The target is an IclR family transcriptional regulator from Actinomycetes.

Target sequence: MATMARPTVQDTRSSLRRALDLLDAFSPDATELTMRELAARSGVSRSTTHRLVTELLEWGALERGKRGVRLGIKLFELGAMAPTQGTMREAASPFLHTLNEVTHLTANLAIREGAHIVYLEKIGSRTLRVPHSRLGGRGALHATGLGKAILAFSPPAEIAEYATAPLAAITSKTITDETVLTRELAGIRRTGVALDVEESLLGLFCVAAPIRDARGTAIAAVSVTGATARSQAERFSPTVIATARAIEHRLSSLEA

Starting binder: MDRNEKILEALLKKAEELGIPDEIFVKALLKASKKDTDFLFFLLILFSNAEKPTAEAFKRAMPFTSSPAVKKALREVLKNQEKK

Co-folded model of the target and the binder:
Amino acid sequence: MATMARPTVQDTRSSLRRALDLLDAFSPDATELTMRELAARSGVSRSTTHRLVTELLEWGALERGKRGVRLGIKLFELGAMAPTQGTMREAASPFLHTLNEVTHLTANLAIREGAHIVYLEKIGSRTLRVPHSRLGGRGALHATGLGKAILAFSPPAEIAEYATAPLAAITSKTITDETVLTRELAGIRRTGVALDVEESLLGLFCVAAPIRDARGTAIAAVSVTGATARSQAERFSPTVIATARAIEHRLSSLEA
Amino acid sequence: MDRNEKILEALLKKAEELGIPDEIFVKALLKASKKDTDFLFFLLILFSNAEKPTAEAFKRAMPFTSSPAVKKALREVLKNQEKK
């Protein structure tokens, strides 16, 4: 971003990119925004913001609220038609509810998208807030239990490619060394379960297991998340593993 | 050993560790569960937890079986848990 002393910074983004950036201005803590707030968060001029918001309202990506605009129902309609999300979520949902019920922990389902996981489902307690685990939220592959479970059961070339980039420290506990990560992933392949103790968020643990296709490659992962001591995390491993196996079986049955 | 037999073996071991269920319940599960893989997985999840499953968890498993014998056995488990 240019300095505040440059009031007329040229915006070289296309109109489409600027409209998409307006949509990206929303967050779990900012679900309704005014024109002024949208312009400020996106760096789009106020006049251009007004024009693009009008088009987004007409198409349905935005809808009017009490004091501004919010994301519109059209986005849910489009998302509901995404095939990966539908089949995976349907197969997993009953087992995620069971997992939540028996553990009293938040149950999560995620897939890999590039260098991140994307959360597809969260069944959980209202008393535990994990900002990045909301539906559509993202997490780093190396810094989340879900991500490590997916990586451990990914093709070796994909693991190597991921590790060529620096491993960002999300917390002081995050694995940031390629050699340490490789050893961690080998352990996960042996046990079938990944532990994340404060690696993605201090004060939280996560126990995750891969959901694999017929070749043994992870296509998703399931987990529980809680705010408890490390020794309690390992107690949930058998239950999370059983849940992953149930989801794998259900997906296999739907393909037949 | 096929998948359902492996799941049943794990279930019996876990049930013994948790001190549930009695012989009649085990026999009903064995008889009813041979062909009911989704139901067996629900039970495996229920019994894999360190603590006994709740009544709500067993009620959630009920729709995944059409066997009258298994349904009757589950209702007896639920009745006993509600008394305690």

All structures and binding effects described here are computed predictions, and none has been measured.

The first variant is L46M, in the binder's third helix, where the leucine rests against the target's V102. There is reason to expect that this change makes binding stronger, and it becomes the baseline. The methionine only grazes V102, so added contact does not explain the gain; its flexible chain may simply fit the space more easily.

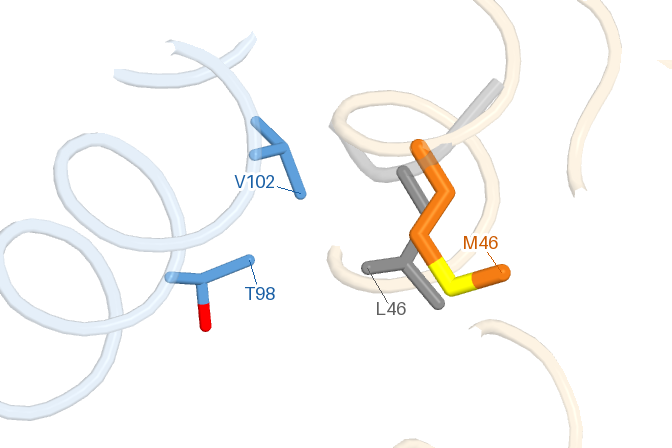
L46M near target T98 and V102, with the old side chain in gray, the new one in orange and target residues in blue. In every panel, a dashed line is a polar contact in that particular model; some don't hold up in repeat predictions, and the text doesn't count them.

R60M, in helix 4, replaces an arginine that lies against the target's E101 and forms a salt bridge with it. Compared with the baseline, predicted binding is weaker. The model cannot place this variant reliably. Methionine has a long aliphatic chain but no charge, so the missing ion pair is a plausible cost in this version of the binder.

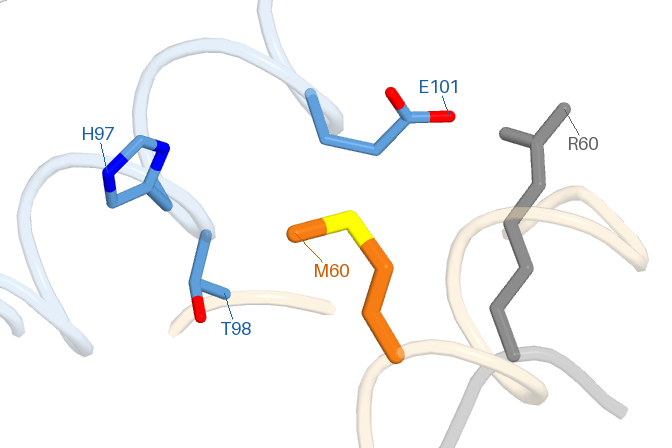
R60M with target H97, T98 and E101.

F41H+A50N alters a helix 3 phenylalanine that contacts target F95, R245, A246 and H249, and a loop alanine that just reaches target R235. Predicted affinity decreases relative to the baseline. No dependable binding arrangement emerges. A smaller, more polar ring may cover that patch less well, though the loop change could also be responsible.

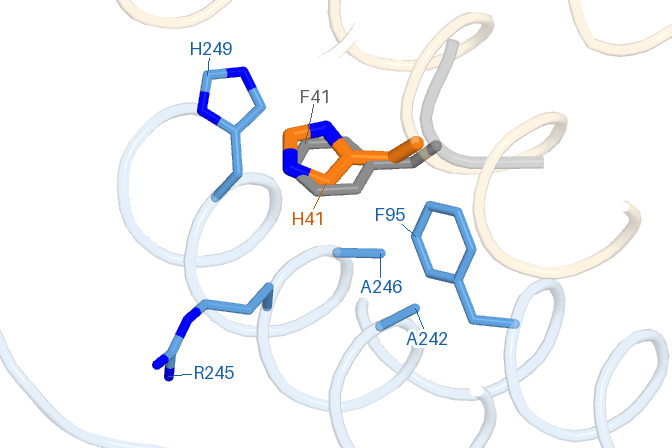
F41H with target F95, A242, R245, A246 and H249.

F41L+F42Y+I45L+A50M revisits those two positions and adds two in helix 3: F42, which touches target P94, F95 and T98, and I45, which sits among target F95, T98, A242 and T243. We can expect this set to make binding much weaker. The binding mode becomes uncertain. Three neighboring hydrophobic side chains change shape at once, which probably spoils their joint fit, but no single one can be blamed.

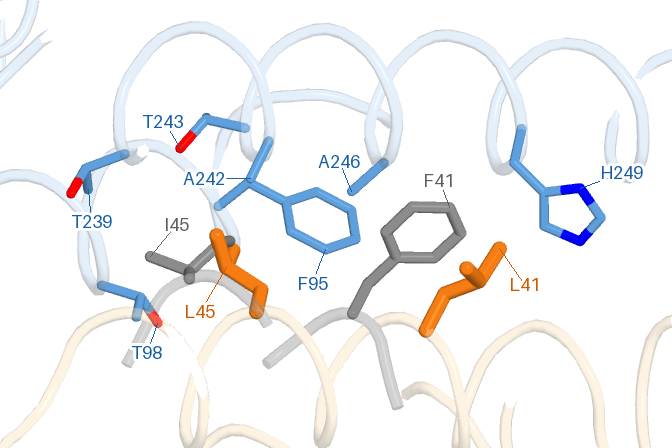
I45L and F41L with target F95, T98, T239, A242, T243, A246 and H249.

S48M changes a serine near the end of helix 3 that touches target P238 and hydrogen-bonds through its backbone to target T239. Against the baseline, the prediction is weaker binding. The complex is too uncertain for contacts to be read. The helix approaches the target closely here, and there may be no room for a long side chain.

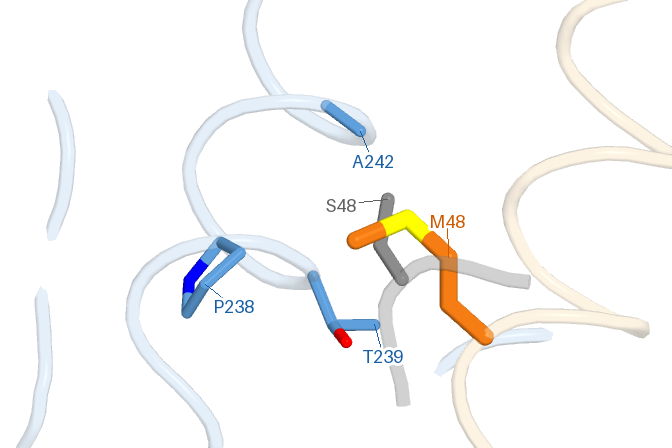
S48M with target P238, T239 and A242.

I45S+N49Q changes the isoleucine again, along with a loop asparagine whose backbone hydrogen-bonds to target T239. Computed affinity falls sharply, and the baseline stays. Again the binder has no well-defined placement. Serine would leave much of the isoleucine's space empty, while glutamine reaches farther than asparagine, and either could hurt.

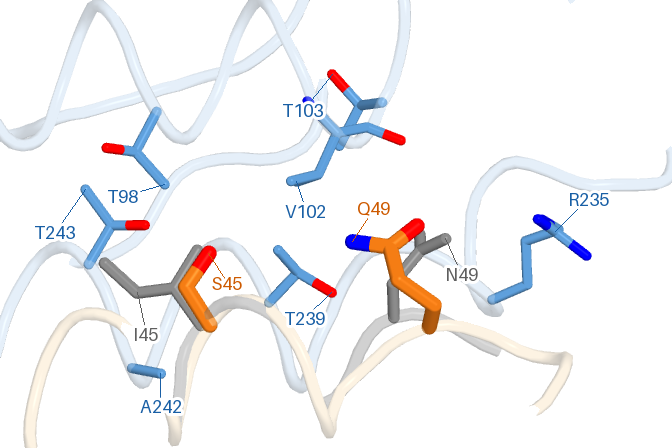
I45S and N49Q, laid onto the baseline's bound position, with target T98, V102, T103, R235, T239, A242 and T243.

F41Y+A61I pairs a change to the ring lying on target F95, R245, A246 and H249 with one to a helix 4 alanine that has no consistent target contact. There is reason to expect much stronger binding, and both changes enter the baseline. Y41 retains R245, A246 and H249 but leaves F95, and I61 lightly brushes target T98. Tyrosine keeps a broad aromatic face and adds a hydroxyl that may suit the polar neighbors, while isoleucine may fill space beside the interface. The credit cannot be divided between them.

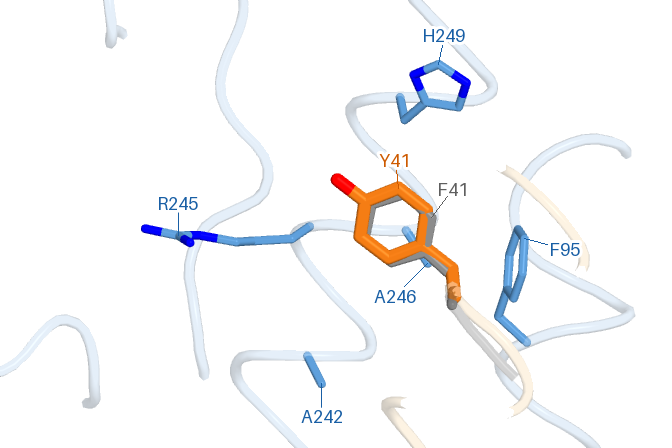
F41Y with target F95, A242, R245, A246 and H249.

A10E+F42L changes a helix 1 alanine with no lasting target contact and the phenylalanine against target P94, F95 and T98. Predicted binding is stronger than the baseline's, so the pair is carried forward. E10 forms a salt bridge with target R245. L42 keeps P94 and F95 while giving up T98, and the binder's D38 now also meets F95. The new ion pair is an attractive explanation, though the smaller leucine may also let the helix settle better.

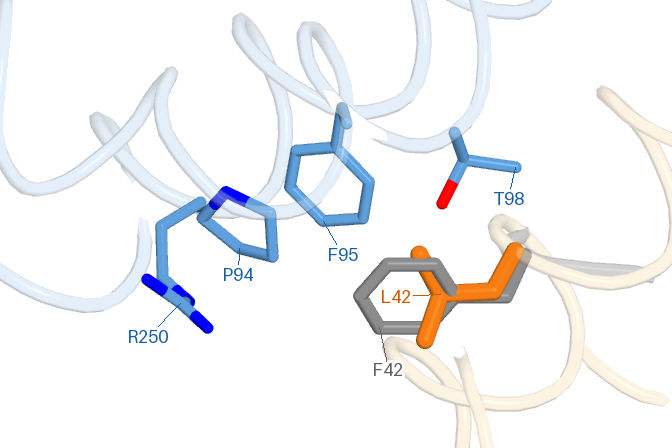
F42L with target P94, F95, T98 and R250.

K6R+N49Q+R60M combines a helix 1 lysine that has no regular target contact with two familiar positions. N49 now touches target V102 and hydrogen-bonds to its backbone, and R60 still pairs with target E101. Modelled affinity decreases greatly from the baseline. R6 makes no steady contact, and M60 lies against target T98 and E101 without a salt bridge. Q49 keeps the V102 interactions, reaches target T103 and T239, and hydrogen-bonds to the latter. Meanwhile, the backbone hydrogen bond to T239 moves from binder I45 to S48, and binder E51 loses a salt bridge to target R235. The longer glutamine may shift the end of the helix, and its extra contacts do not rescue the variant.

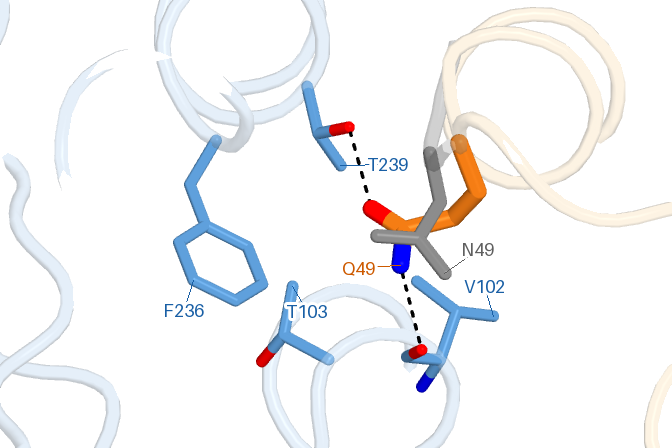
N49Q with target V102, T103, F236 and T239.

L44F+I45L+N49G+F64I changes L44, which rests on target A242; I45, with its cluster of contacts and backbone bond to target T239; N49, beside target V102; and F64, on target P94. The expectation is much weaker binding than the baseline's. The model finds no trustworthy arrangement. Added bulk at 44, altered branching at 45 and loss of the amide at 49 are all plausible causes, and I45L has now appeared in two large predicted losses.

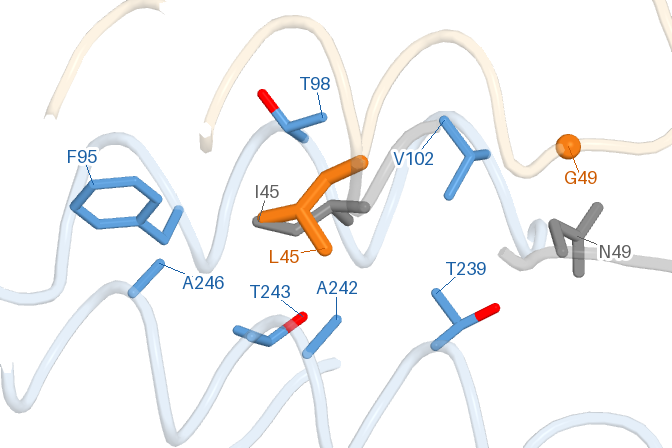
I45L and N49G with target F95, T98, V102, T239, A242, T243 and A246.

I24K+R60M removes the arginine paired with target E101 once more, together with a helix 2 isoleucine that has no steady target contact. Variant and baseline are predicted to bind about equally, and the baseline is retained. K24 finds no partner, while M60 spreads over target H97, T98 and E101. So the salt bridge seems dispensable in this setting, perhaps because nonpolar contact compensates or the improved interface depends on it less. That also points suspicion toward N49Q in the earlier triple change.

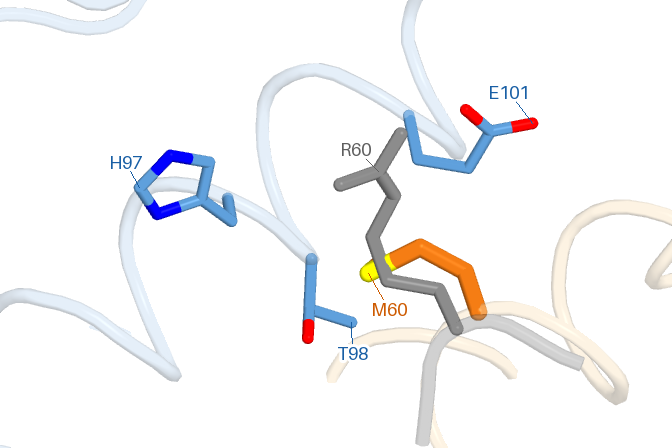
R60M with target H97, T98 and E101.

I45H, on its own, replaces the side chain nestled among target F95, T98, A242 and T243. Predicted affinity drops far below the baseline's. The binder can no longer be positioned with confidence. This time the loss belongs to one position: a flat, polar imidazole probably cannot substitute for a branched hydrocarbon in a site lined with methyl groups and an aromatic ring.

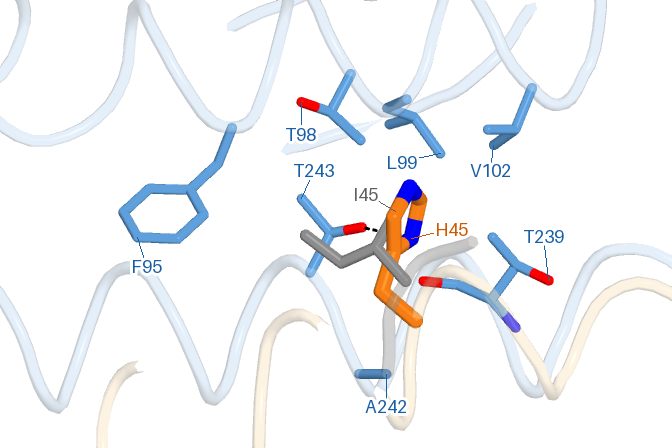
I45H with target F95, T98, L99, V102, T239, A242 and T243.

D38R+Y41V changes a helix 3 aspartate that touches target F95 and forms a salt bridge with target R250, plus the tyrosine over target R245, A246 and H249. There is reason to expect that the pair makes binding much weaker. No reliable complex is obtained. Arginine would put like charges together, and valine would cover much less surface than the ring, so both are suspects.

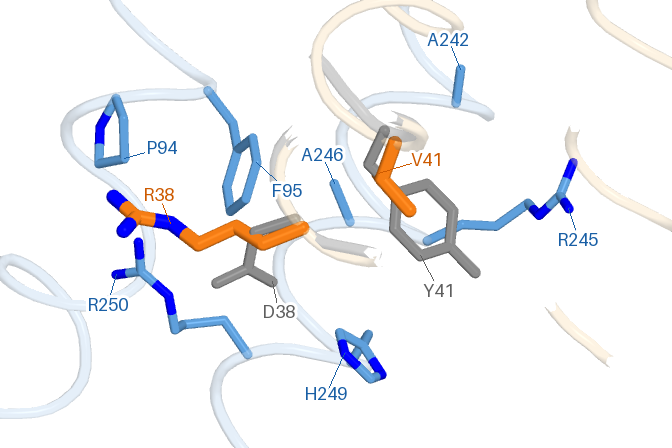
Y41V and D38R, laid onto the baseline's bound position, with target P94, F95, A242, R245, A246, H249 and R250.

M46Q+A57G changes the methionine, by now resting on target V102, and a helix 4 alanine that skims target E101 and V102. Next to the baseline, computed binding is far weaker. Q46 contacts target T98 and V102, and G57 only grazes E101. The backbone bond to target T239 passes from binder I45 to S48 and N49, and the E51 bridge to target R235 disappears, much as in the K6R+N49Q+R60M variant. A polar amide beside valine may be costly, and glycine may loosen helix 4.

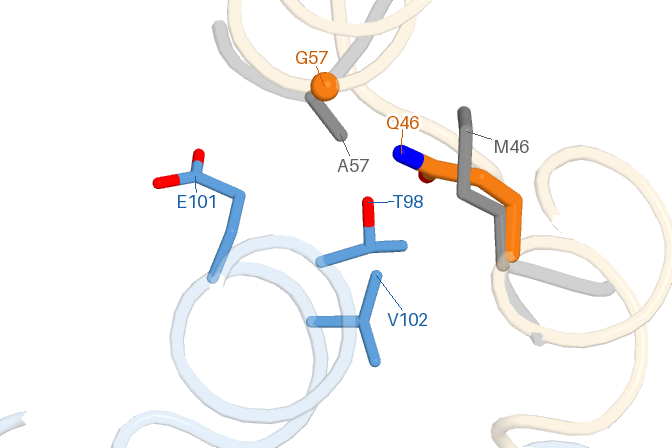
M46Q and A57G with target T98, E101 and V102.

R3E+E56K+F64M+Q81L is spread across the binder. R3 hydrogen-bonds to target H249, E56 is just within reach of target E101, F64 lies on target P94, and Q81 in helix 5 has no persistent contact. Predicted affinity increases, and all four changes join the baseline. K56 now rests against E101 and M64 keeps P94, while neither E3 nor L81 engages the target steadily. Replacing a negative charge with a positive one beside E101 may help, although no salt bridge is seen from K56. The E51 bridge to target R235 is lost here too, so neither it nor the R3 hydrogen bond appears essential.

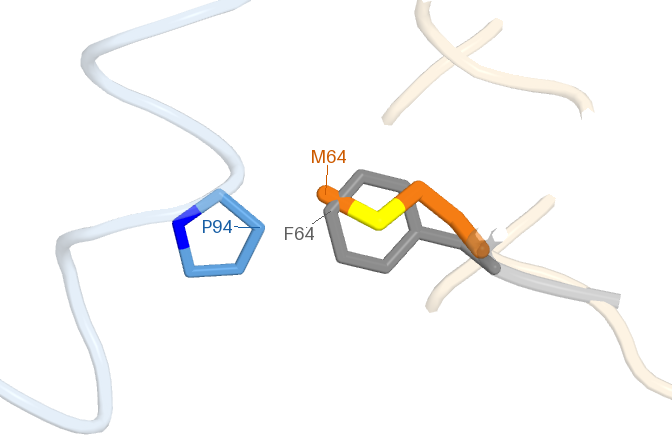
F64M with target P94.

K6R returns alone, at a lysine still without a regular target partner. We can expect binding to be neither stronger nor weaker, and the change is not kept. The arginine likewise makes no lasting contact and preserves the charge. This adds to the case against N49Q in the triple change, although the baseline has moved on since then.

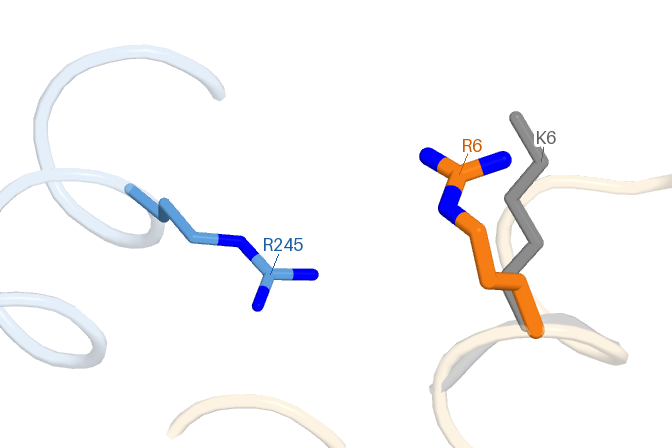
K6R with target R245.

L11I+L12E+E23L changes two leucines in helix 1 and a glutamate in helix 2, none in steady contact with the target. Relative to the baseline, predicted binding is stronger, and the variant is adopted. The new residues make no steady target contacts either, so the interface does not explain the gain. An effect on the binder's own fold is possible.

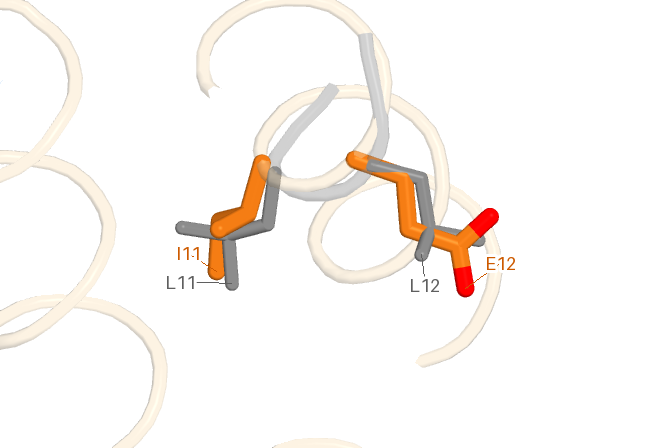
L11I and L12E, with no target residue close enough to be drawn.

That last variant is the best of the run, with a confidently modelled interface and much stronger predicted binding than the starting design. It carries R3E+A10E+L11I+L12E+E23L+F41Y+F42L+L46M+E56K+A61I+F64M+Q81L.

Final binder: MDENEKILEEIEKKAEELGIPDLIFVKALLKASKKDTDFLYLLLIMFSNAEKPTAKAFKRIMPMTSSPAVKKALREVLKNLEKK

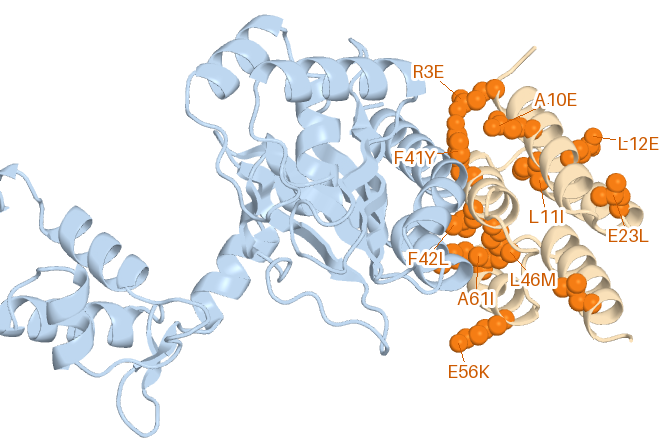
The final complex, with the target in pale blue, the binder in pale orange and side chains that differ from the start as orange spheres.

For this target, the predictions favor a binder that lays a largely hydrophobic helix across the helical surface formed by target P94 to T103 and R235 to R250. Binder I45 is the clearest requirement, fitting among target F95, T98, A242 and T243; every variant that replaces it, even with leucine, is predicted to bind much more weakly, though only histidine is tested alone. Around it, the favored binder residues are a large aromatic at 41, with tyrosine over target R245, A246 and H249, and nonpolar side chains at 42, 44, 46 and 64, facing target F95, A242, V102 and P94 respectively. A small residue at 48 and asparagine at 49 suit the close approach to target T239 and V102.

At the edges, the predictions favor complementary charge: binder E10 and D38 opposite target R245 and R250, and K56 and R60 near target E101, although R60 can be replaced in some settings. They argue against polar residues at 45 and bulk at 48. With less certainty, because these changes come in combinations, they also disfavor a smaller side chain at 41, a positive charge at 38, glutamine at 46 or 49, and glycine at 49 or 57.